# Side-chain edits to a minibinder against shikimate kinase

The binder covered a mixed surface on shikimate kinase from Eubacteriales. Hydrophobic patches on several helices flanked a short stretch of strand, with a lysine-rich region toward one end. The 63-residue binder lay across this surface with two helices and an N-terminal loop.

Target sequence: MKNVVMVGMPGSGKSTIGVILAKSLGFDFVDTDLVICKREGKKLQEIIDTEGLEKFLEIEQQVGEEISPVNSVVATGGSMILSDEAMKNLKKDGIVVYVEVPLKILKKRITNMKTRGIAFKKGETLEDIFRVRTPLYEKYADITITADENTVPEDCVNQIVEHIEKM

Starting binder sequence: QRYKLTLEFIKDVAEDFAEYIKEQFREAEKNGGSAEEYEAILDYAEDIIEDIKDLYELYKKEQ

This is the structural model for those sequences.
Amino acid sequence: MKNVVMVGMPGSGKSTIGVILAKSLGFDFVDTDLVICKREGKKLQEIIDTEGLEKFLEIEQQVGEEISPVNSVVATGGSMILSDEAMKNLKKDGIVVYVEVPLKILKKRITNMKTRGIAFKKGETLEDIFRVRTPLYEKYADITITADENTVPEDCVNQIVEHIEKM
Amino acid sequence: QRYKLTLEFIKDVAEDFAEYIKEQFREAEKNGGSAEEYEAILDYAEDIIEDIKDLYELYKKEQ
Repeated sequence: MKNVVMVGMPGSGKSTIGVILAKSLGFDFVDTDLVICKREGKKLQEIIDTEGLEKFLEIEQQVGEEISPVNSVVATGGSMILSDEAMKNLKKDGIVVYVEVPLKILKKRITNMKTRGIAFKKGETLEDIFRVRTPLYEKYADITITADENTVPEDCVNQIVEHIEKM
Repeated sequence: QRYKLTLEFIKDVAEDFAEYIKEQFREAEKNGGSAEEYEAILDYAEDIIEDIKDLYELYKKEQ
């Protein structure tokens, strides 16, 4: 069975949807953000703050290139999509699912969250990241689902499963 | 086929996630785990657990 690779902007809920989906499919669950934290022995934001964004992206790319999940839902960080080599490895045996969330909702969610390390360049806004990354999510996605503030996790999981069953 | 969430299913999700987190701690210990690594695992777990808790409370009210 192919893996399911969750992609999307920070604040899209892809990790939580991924955890629920993994249970629904009887799959294992892997989050690449936690793989990065374990390899580096520190939080994502600390890597960014002390070693810089470029170094963080290199580490994230390495994790994406090296991971070999089996029968797994793989949740990825919002910047994984920036690495073509990581995405090629993940797509090889995986179905890529883009959880699309309107920018207005993402802004509201991120304002209410604890900081978890969002890969911003100095002076870069969430709007900038959204504009740059959306075409990449769309490029790599095999499945796109749209979630807004009225969408419950059940709806997301049903859409993903229905698409997978048609493949 | 339509999938429907139940309180029992949400509890099962929480149990699976807890086991995933336990595995992360066990792996960290084998590698000589640092306080920063344990904190990273805890911070990660807190975000997801809050989402699962909110989902459970939502479906509990609809019972």

All structures and effects on binding described here were computed, not measured in a laboratory. Each round edited the baseline, the best design up to that point, and was compared with it. Edits always refer to binder residues.

## 1. R2K+E36Q

In a word, the prediction for R2K+E36Q was "better". In the second helix, E36 had rested against target K42 but lay close to the like charge of target E46. Neutral Q36 contacted both and hydrogen-bonded to the backbone of target K43. Position 2 stayed peripheral, while binder Y3 gained contact with target V161. Relief of repulsion was a plausible cause, although neither edit was tested alone. Both entered the baseline.

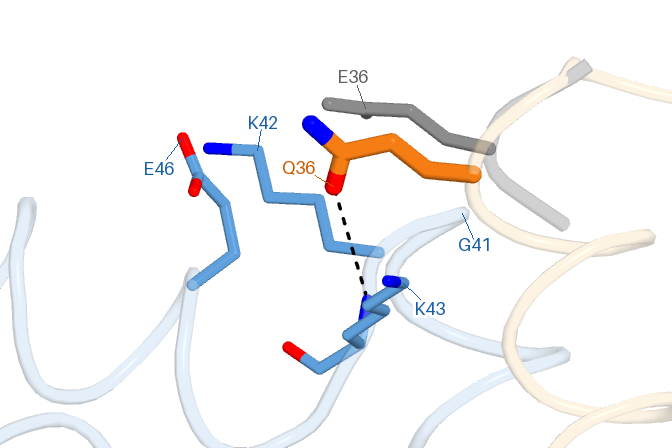
E36Q beside target G41, K42, K43 and E46, with the old side chain gray, the new one orange and target residues blue. These views use one predicted model apiece and draw its polar contacts as dashes; the text counts only contacts that most of the models share.

## 2. E27V+A40G

According to the prediction, E27V+A40G made the binder no better or worse at holding the target. In the first helix, valine replaced a salt bridge to target K38 with nonpolar contact. In the second, glycine only grazed target C37 and K43, where alanine had fitted closely. Neither the salt bridge nor the methyl group appeared essential. The baseline was kept.

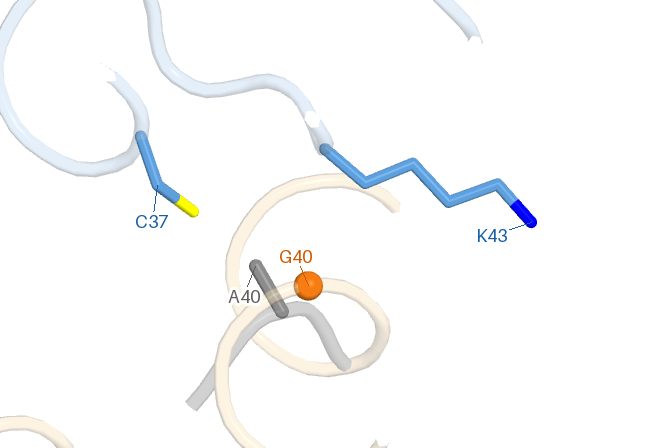
A40G with target C37 and K43.

## 3. F9H+F17K+Y44M

F9H+F17K+Y44M registered as a large predicted regression from the baseline. F9 had lain against target K23 and S24, F17 against target V19, and Y44 against target D31 and L34, with a hydrogen bond to D31. The variant could not be placed reliably. Losing three interface rings, one to a charged lysine, probably removed too much hydrophobic contact. The edits were discarded.

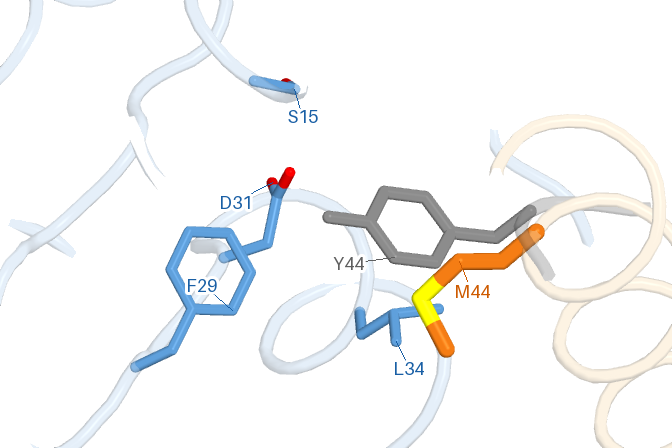
Y44M, laid onto the earlier design's pose, with target S15, F29, D31 and L34.

## 4. Q24H+E37D+A40E

Q24H+E37D+A40E yielded a binder predicted to grip the target far less firmly than the baseline. Q24 had contacted target L34 and hydrogen-bonded to target K38, E37 had reached target K38 and G41, and A40 had sat against target C37 and K43. No dependable binding arrangement emerged. Glutamate may have crowded the alanine's site, but the three effects could not be separated. None was retained.

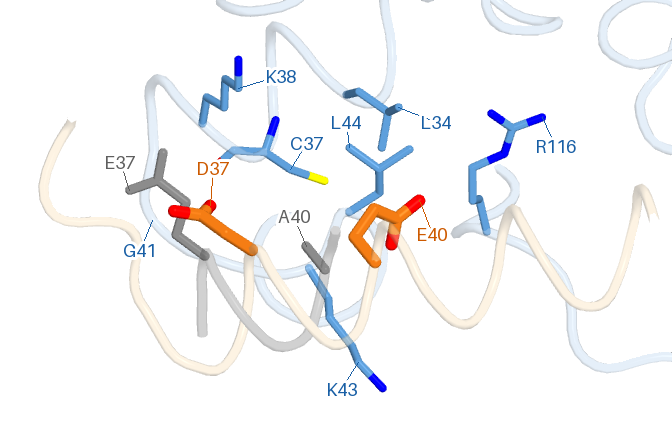
A40E and E37D among target L34, C37, K38, K43 and R116.

## 5. Q1E+D12E+E39K

Q1E+D12E+E39K left the predicted hold on the target looser than the baseline's. E39, in the second helix, had formed a salt bridge with target K43, whereas K39 made no lasting contact, as might be expected between like charges. E1 lost the faint contacts of Q1 with target N158 and E165, and binder Q36 lost its hydrogen bond. The longer E12 reached target K23 more fully, evidently without compensating. The baseline stood.

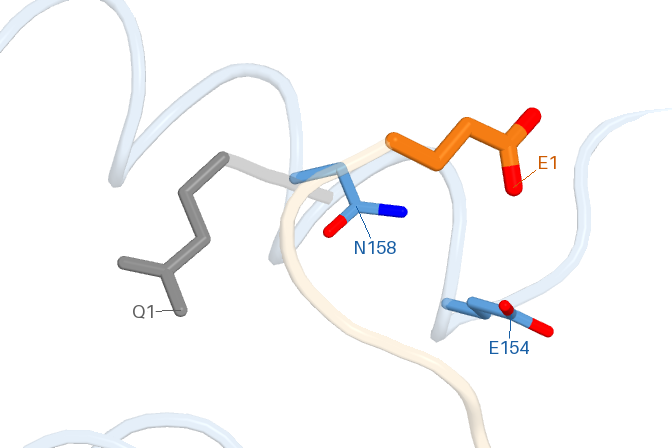
Q1E near target E154 and N158, with the old binder laid onto the new pose.

## 6. D51S

The prediction for D51S could be summed up as much worse. Like the aspartate, serine at this second-helix position touched and hydrogen-bonded to target T16, so local contacts did not explain the drop. Farther away, Q36 lost its links to target K43 and E46. The carboxylate's charge or reach may have helped seat the helix, and D51 was kept.

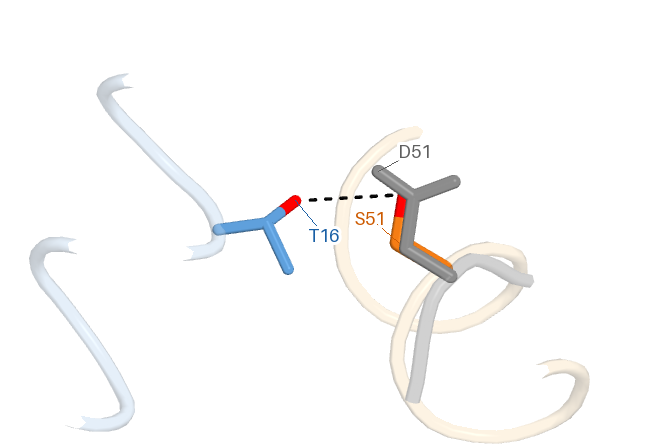
D51S beside target T16.

## 7. I10M

The model indicated that I10M made the binder worse at holding the target. I10, in the first helix, had made no persistent target contact, and methionine only brushed target I20. Binder F9 and D12 gained contact with target I20 and K23, respectively, while Q36 lost its hydrogen bond. These shifts offered no clear explanation, although isoleucine may have supported the binder's own fold. It stayed in place.

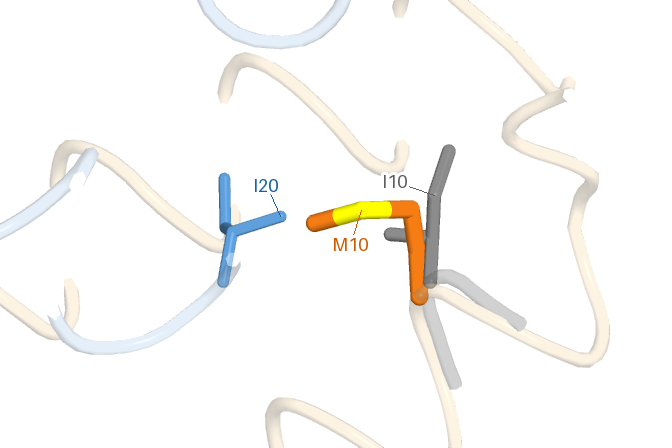
I10M near target I20.

## 8. Y44F+I48K

Y44F+I48K came out as a predicted regression from the baseline. Phenylalanine stayed against target D31 and L34 but lacked the hydroxyl that had bonded to D31. Lysine only skimmed target S15, where isoleucine had packed. The binder shifted, and its Y3 traded target S24, N158 and V161 for target E154 and D155. Either edit could have unsettled the second helix, and neither was adopted.

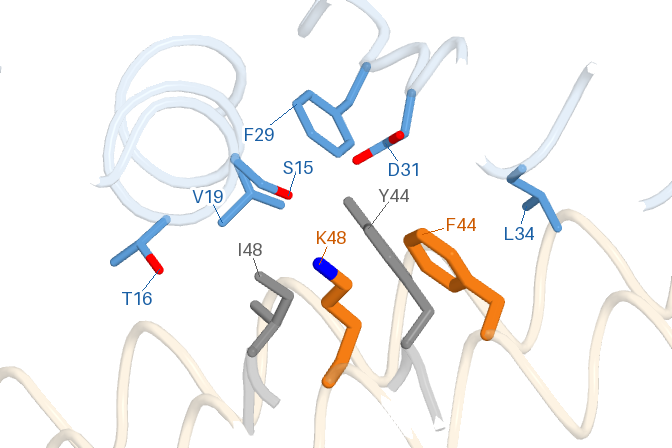
Y44F and I48K with target S15, T16, D31 and L34.

## 9. Y20F+S34T

Y20F+S34T gave a binder expected to grip far less firmly than the baseline. In the first helix, Y20 had lain on target F29, V30 and L34 and hydrogen-bonded to the backbone of target D31. Phenylalanine lost that bond and the V30 contact. In the loop between the helices, T34 preserved serine's bond to the backbone of target G41. The missing hydroxyl was therefore the likelier cause, though it was not isolated. Both edits were dropped.

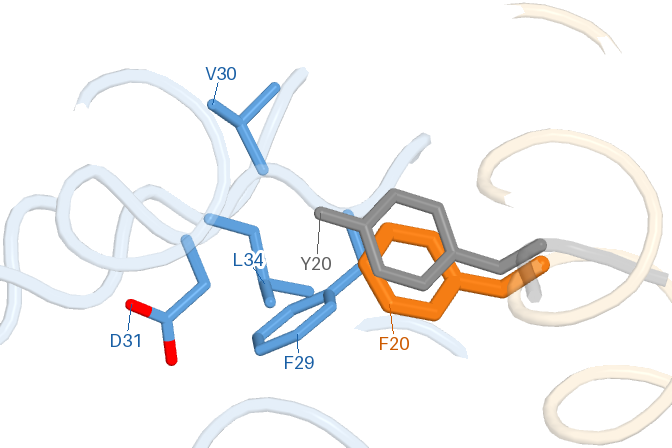
Y20F against target F29, V30, D31 and L34.

## 10. K2V+A40N+I48F

K2V+A40N+I48F left the modelled hold much looser than the baseline's. K2 had been marginal, but A40 had fitted against target C37 and K43, and I48 against target S15. The model found no convincing placement for the variant. Enlarging two side chains on the contact face of the second helix may have prevented close approach. The baseline was unchanged.

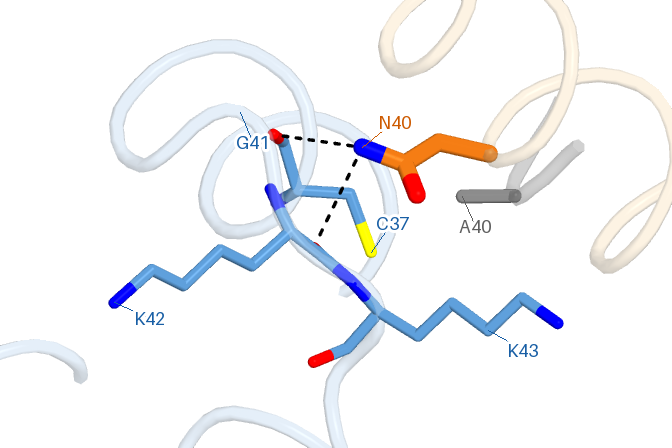
A40N with target C37, G41, K42 and K43.

## 11. L58Y

In a word, L58Y was predicted to be neutral. L58, late in the second helix, had no regular contact with the target, and the larger tyrosine reached target V152. Added contact at this edge of the interface apparently contributed little, and the edit was not carried forward.

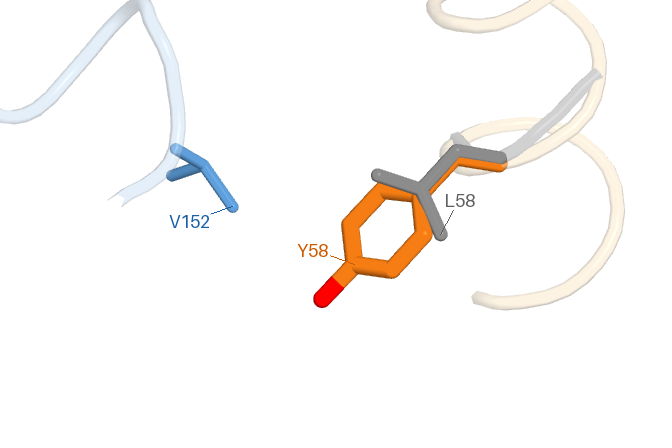
L58Y beside target V152.

## 12. E39Q+A40M+Y44L

By the prediction, E39Q+A40M+Y44L made the binder far worse at holding the target. Q39 still touched target K43 but lost the salt bridge. L44 remained against target D31 and L34 without tyrosine's hydrogen bond. M40 extended beyond the alanine's partners to target D33, L34, L44 and R116. That broader contact may have reflected crowding, or simply failed to offset the lost polar interactions. All three edits were set aside.

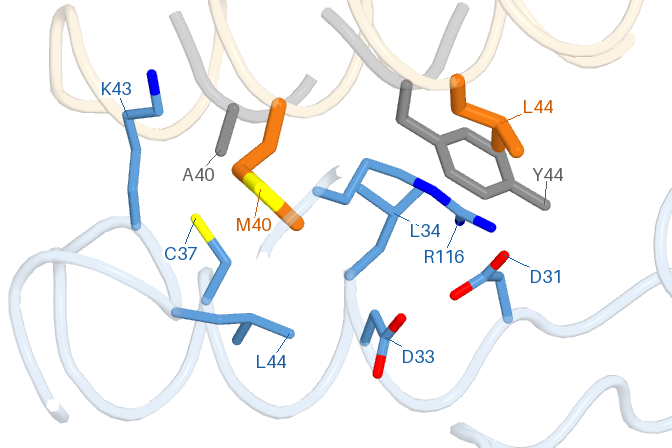
A40M and Y44L among target D31, L34, C37, K43 and R116.

## 13. Q1A

Q1A registered no appreciable predicted change from the baseline. The N-terminal glutamine had lightly touched target N158 and E165, while alanine hydrogen-bonded to E165 through its own backbone. Such a bond at a probably flexible chain end seemed to be worth little. The baseline kept Q1.

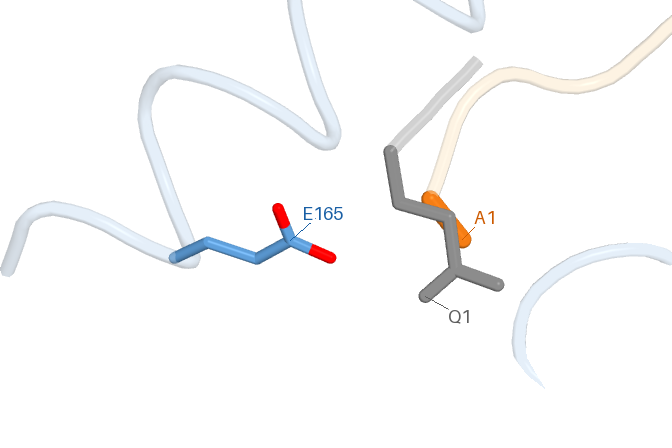
Q1A near target E165.

## 14. F9G+D16Q

F9G+D16Q yielded a binder with a weaker predicted grip than the baseline. Glycine gave up the ring's contacts with target K23 and S24. Q16 touched target V19 and K23 but could not form aspartate's salt bridge to K23. The binder moved, and its S34 lost the bond to target G41. Both edits plausibly weakened the first helix's attachment around target K23, and glycine also tends to destabilize helices. Neither was kept.

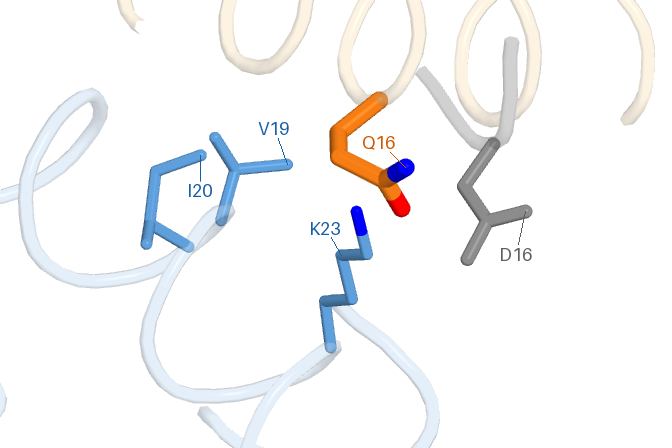
D16Q with target V19, I20 and K23.

## 15. F9M+Y20N+K61R

F9M+Y20N+K61R left the computed hold far looser than the baseline's, and the variant's position on the target was unresolved. K61 had lain outside the interface, so the loss more likely came from removing the rings of F9 and Y20. Asparagine was probably too short to reproduce tyrosine's packing on target F29, V30 and L34 or its bond to target D31. The baseline remained.

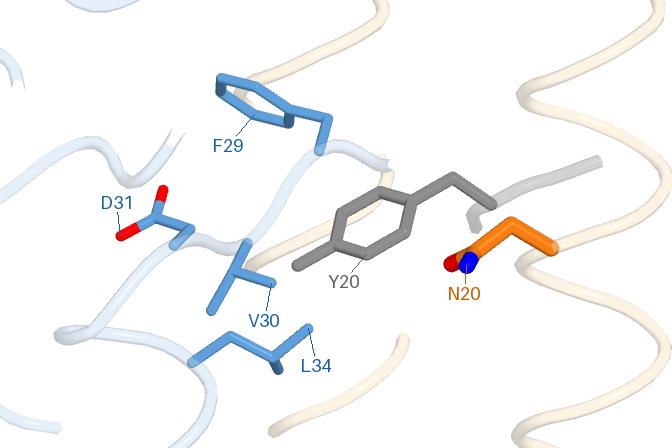
Y20N with target F29, V30, D31 and L34.

## 16. Q1R+D12E+D47E

Put in one word, the predicted result of Q1R+D12E+D47E was "better". In the baseline's second helix, D47 had hydrogen-bonded to target T115. The longer E47 formed a salt bridge with target R116, although binder E46 lost one with target K114. E12 made fuller contact with target K23, and the backbone of R1 bonded to target E165.

The same terminal bond had brought no gain in round 13, and D12E had been part of the weaker variant in round 5. This suggested a role for E47 or the charge of R1, without isolating either. All three edits entered the baseline.

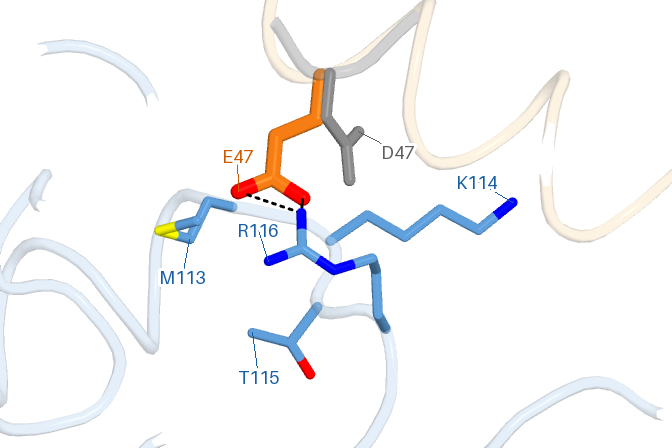
D47E beside target M113, K114, T115 and R116.

## 17. L55I

According to the model, L55I made the binder better at holding the target. Both residues at this second-helix position rested on target P153. With isoleucine, binder L5 also reached P153, while E12 lost contact with target K23. The different branching may have let the N-terminal loop settle into a snugger hydrophobic cluster around the proline. L55I joined the baseline.

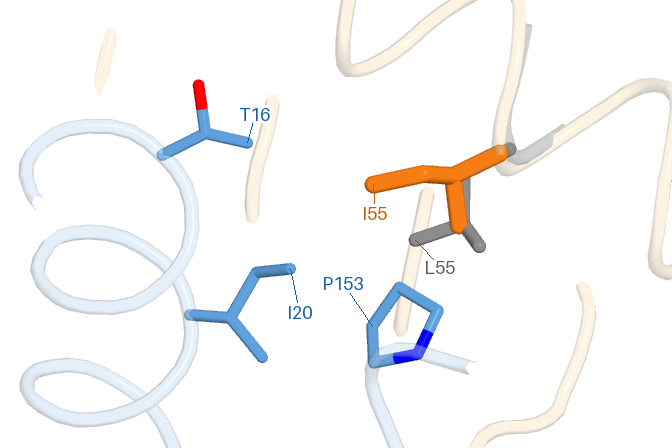
L55I with target T16, I20 and P153.

## 18. S34P

S34P was logged as a predicted regression from the baseline. Proline touched target G41 but, having no hydrogen-bond donor, could not keep serine's bond to its backbone. Nearby Q36 lost its bond to target K43, and Y20 lost contact with target V30, although Q24 gained a bond to target K38. The missing donor or the stiffer loop could have been responsible. Serine was retained.

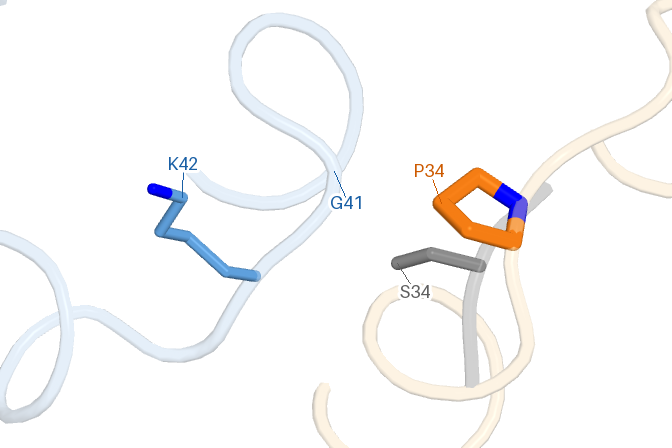
S34P beside target G41 and K42.

## 19. Y20K

Y20K produced a binder predicted to grip far less firmly than the baseline. Lysine maintained none of tyrosine's contacts with target F29, V30, D31 and L34. Binder S34 and Q36 also lost their bonds to target G41 and K43. This single edit suggested that Y20 anchored the wider interface, a role poorly suited to a flexible, charged side chain. It was not adopted.

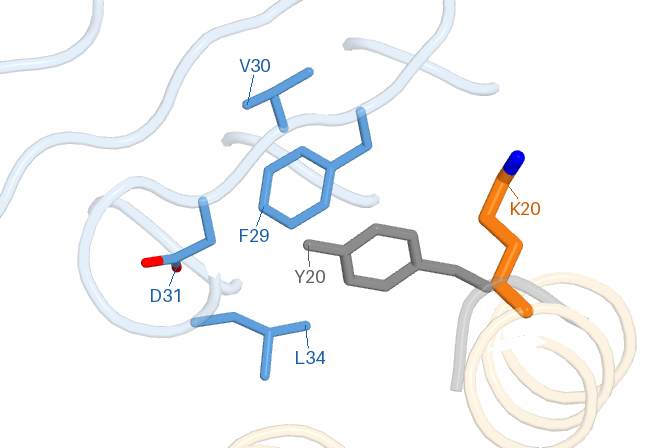
Y20K with target F29, V30, D31 and L34.

## Final design and the preferences of the target

The best design came from round 17 and carried Q1R+R2K+D12E+E36Q+D47E+L55I. It was predicted to bind far better than the starting design, with a confidently modelled interface.

Final binder sequence: RKYKLTLEFIKEVAEDFAEYIKEQFREAEKNGGSAQEYEAILDYAEEIIEDIKDIYELYKKEQ

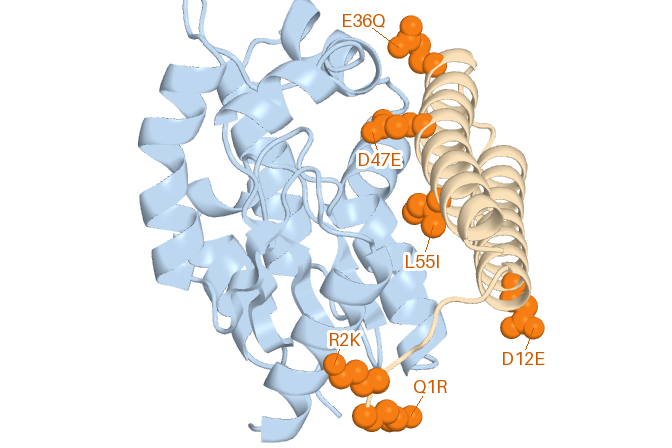
The final complex, with the target pale blue, the binder pale orange and side chains that differ from the start as orange spheres.

The predictions most clearly favored tyrosine at binder position 20, with its ring on target F29, V30 and L34 and a hydrogen bond to the backbone of target D31. They also favored aspartate at 51 against target T16, isoleucine at 55 against target P153, and isoleucine at 10 despite its lack of direct contact. Position 34 did better with a hydrogen-bond donor facing target G41 than with proline.

Combined edits gave less certain support for Y44 against target D31, hydrophobic F9, F17 and I48, and a small residue at 40. They also pointed to acidic side chains at 16, 39 and 47, facing target K23, K43 and R116, respectively, and to neutral glutamine at 36 beside target E46.

Overall, the predictions favored preserving the two central tyrosines, matching the target's charges and refining hydrophobic fit in small steps. They argued against bulk at position 40, lysine in place of hydrophobic contact residues, and reliance on extra contacts at the rim.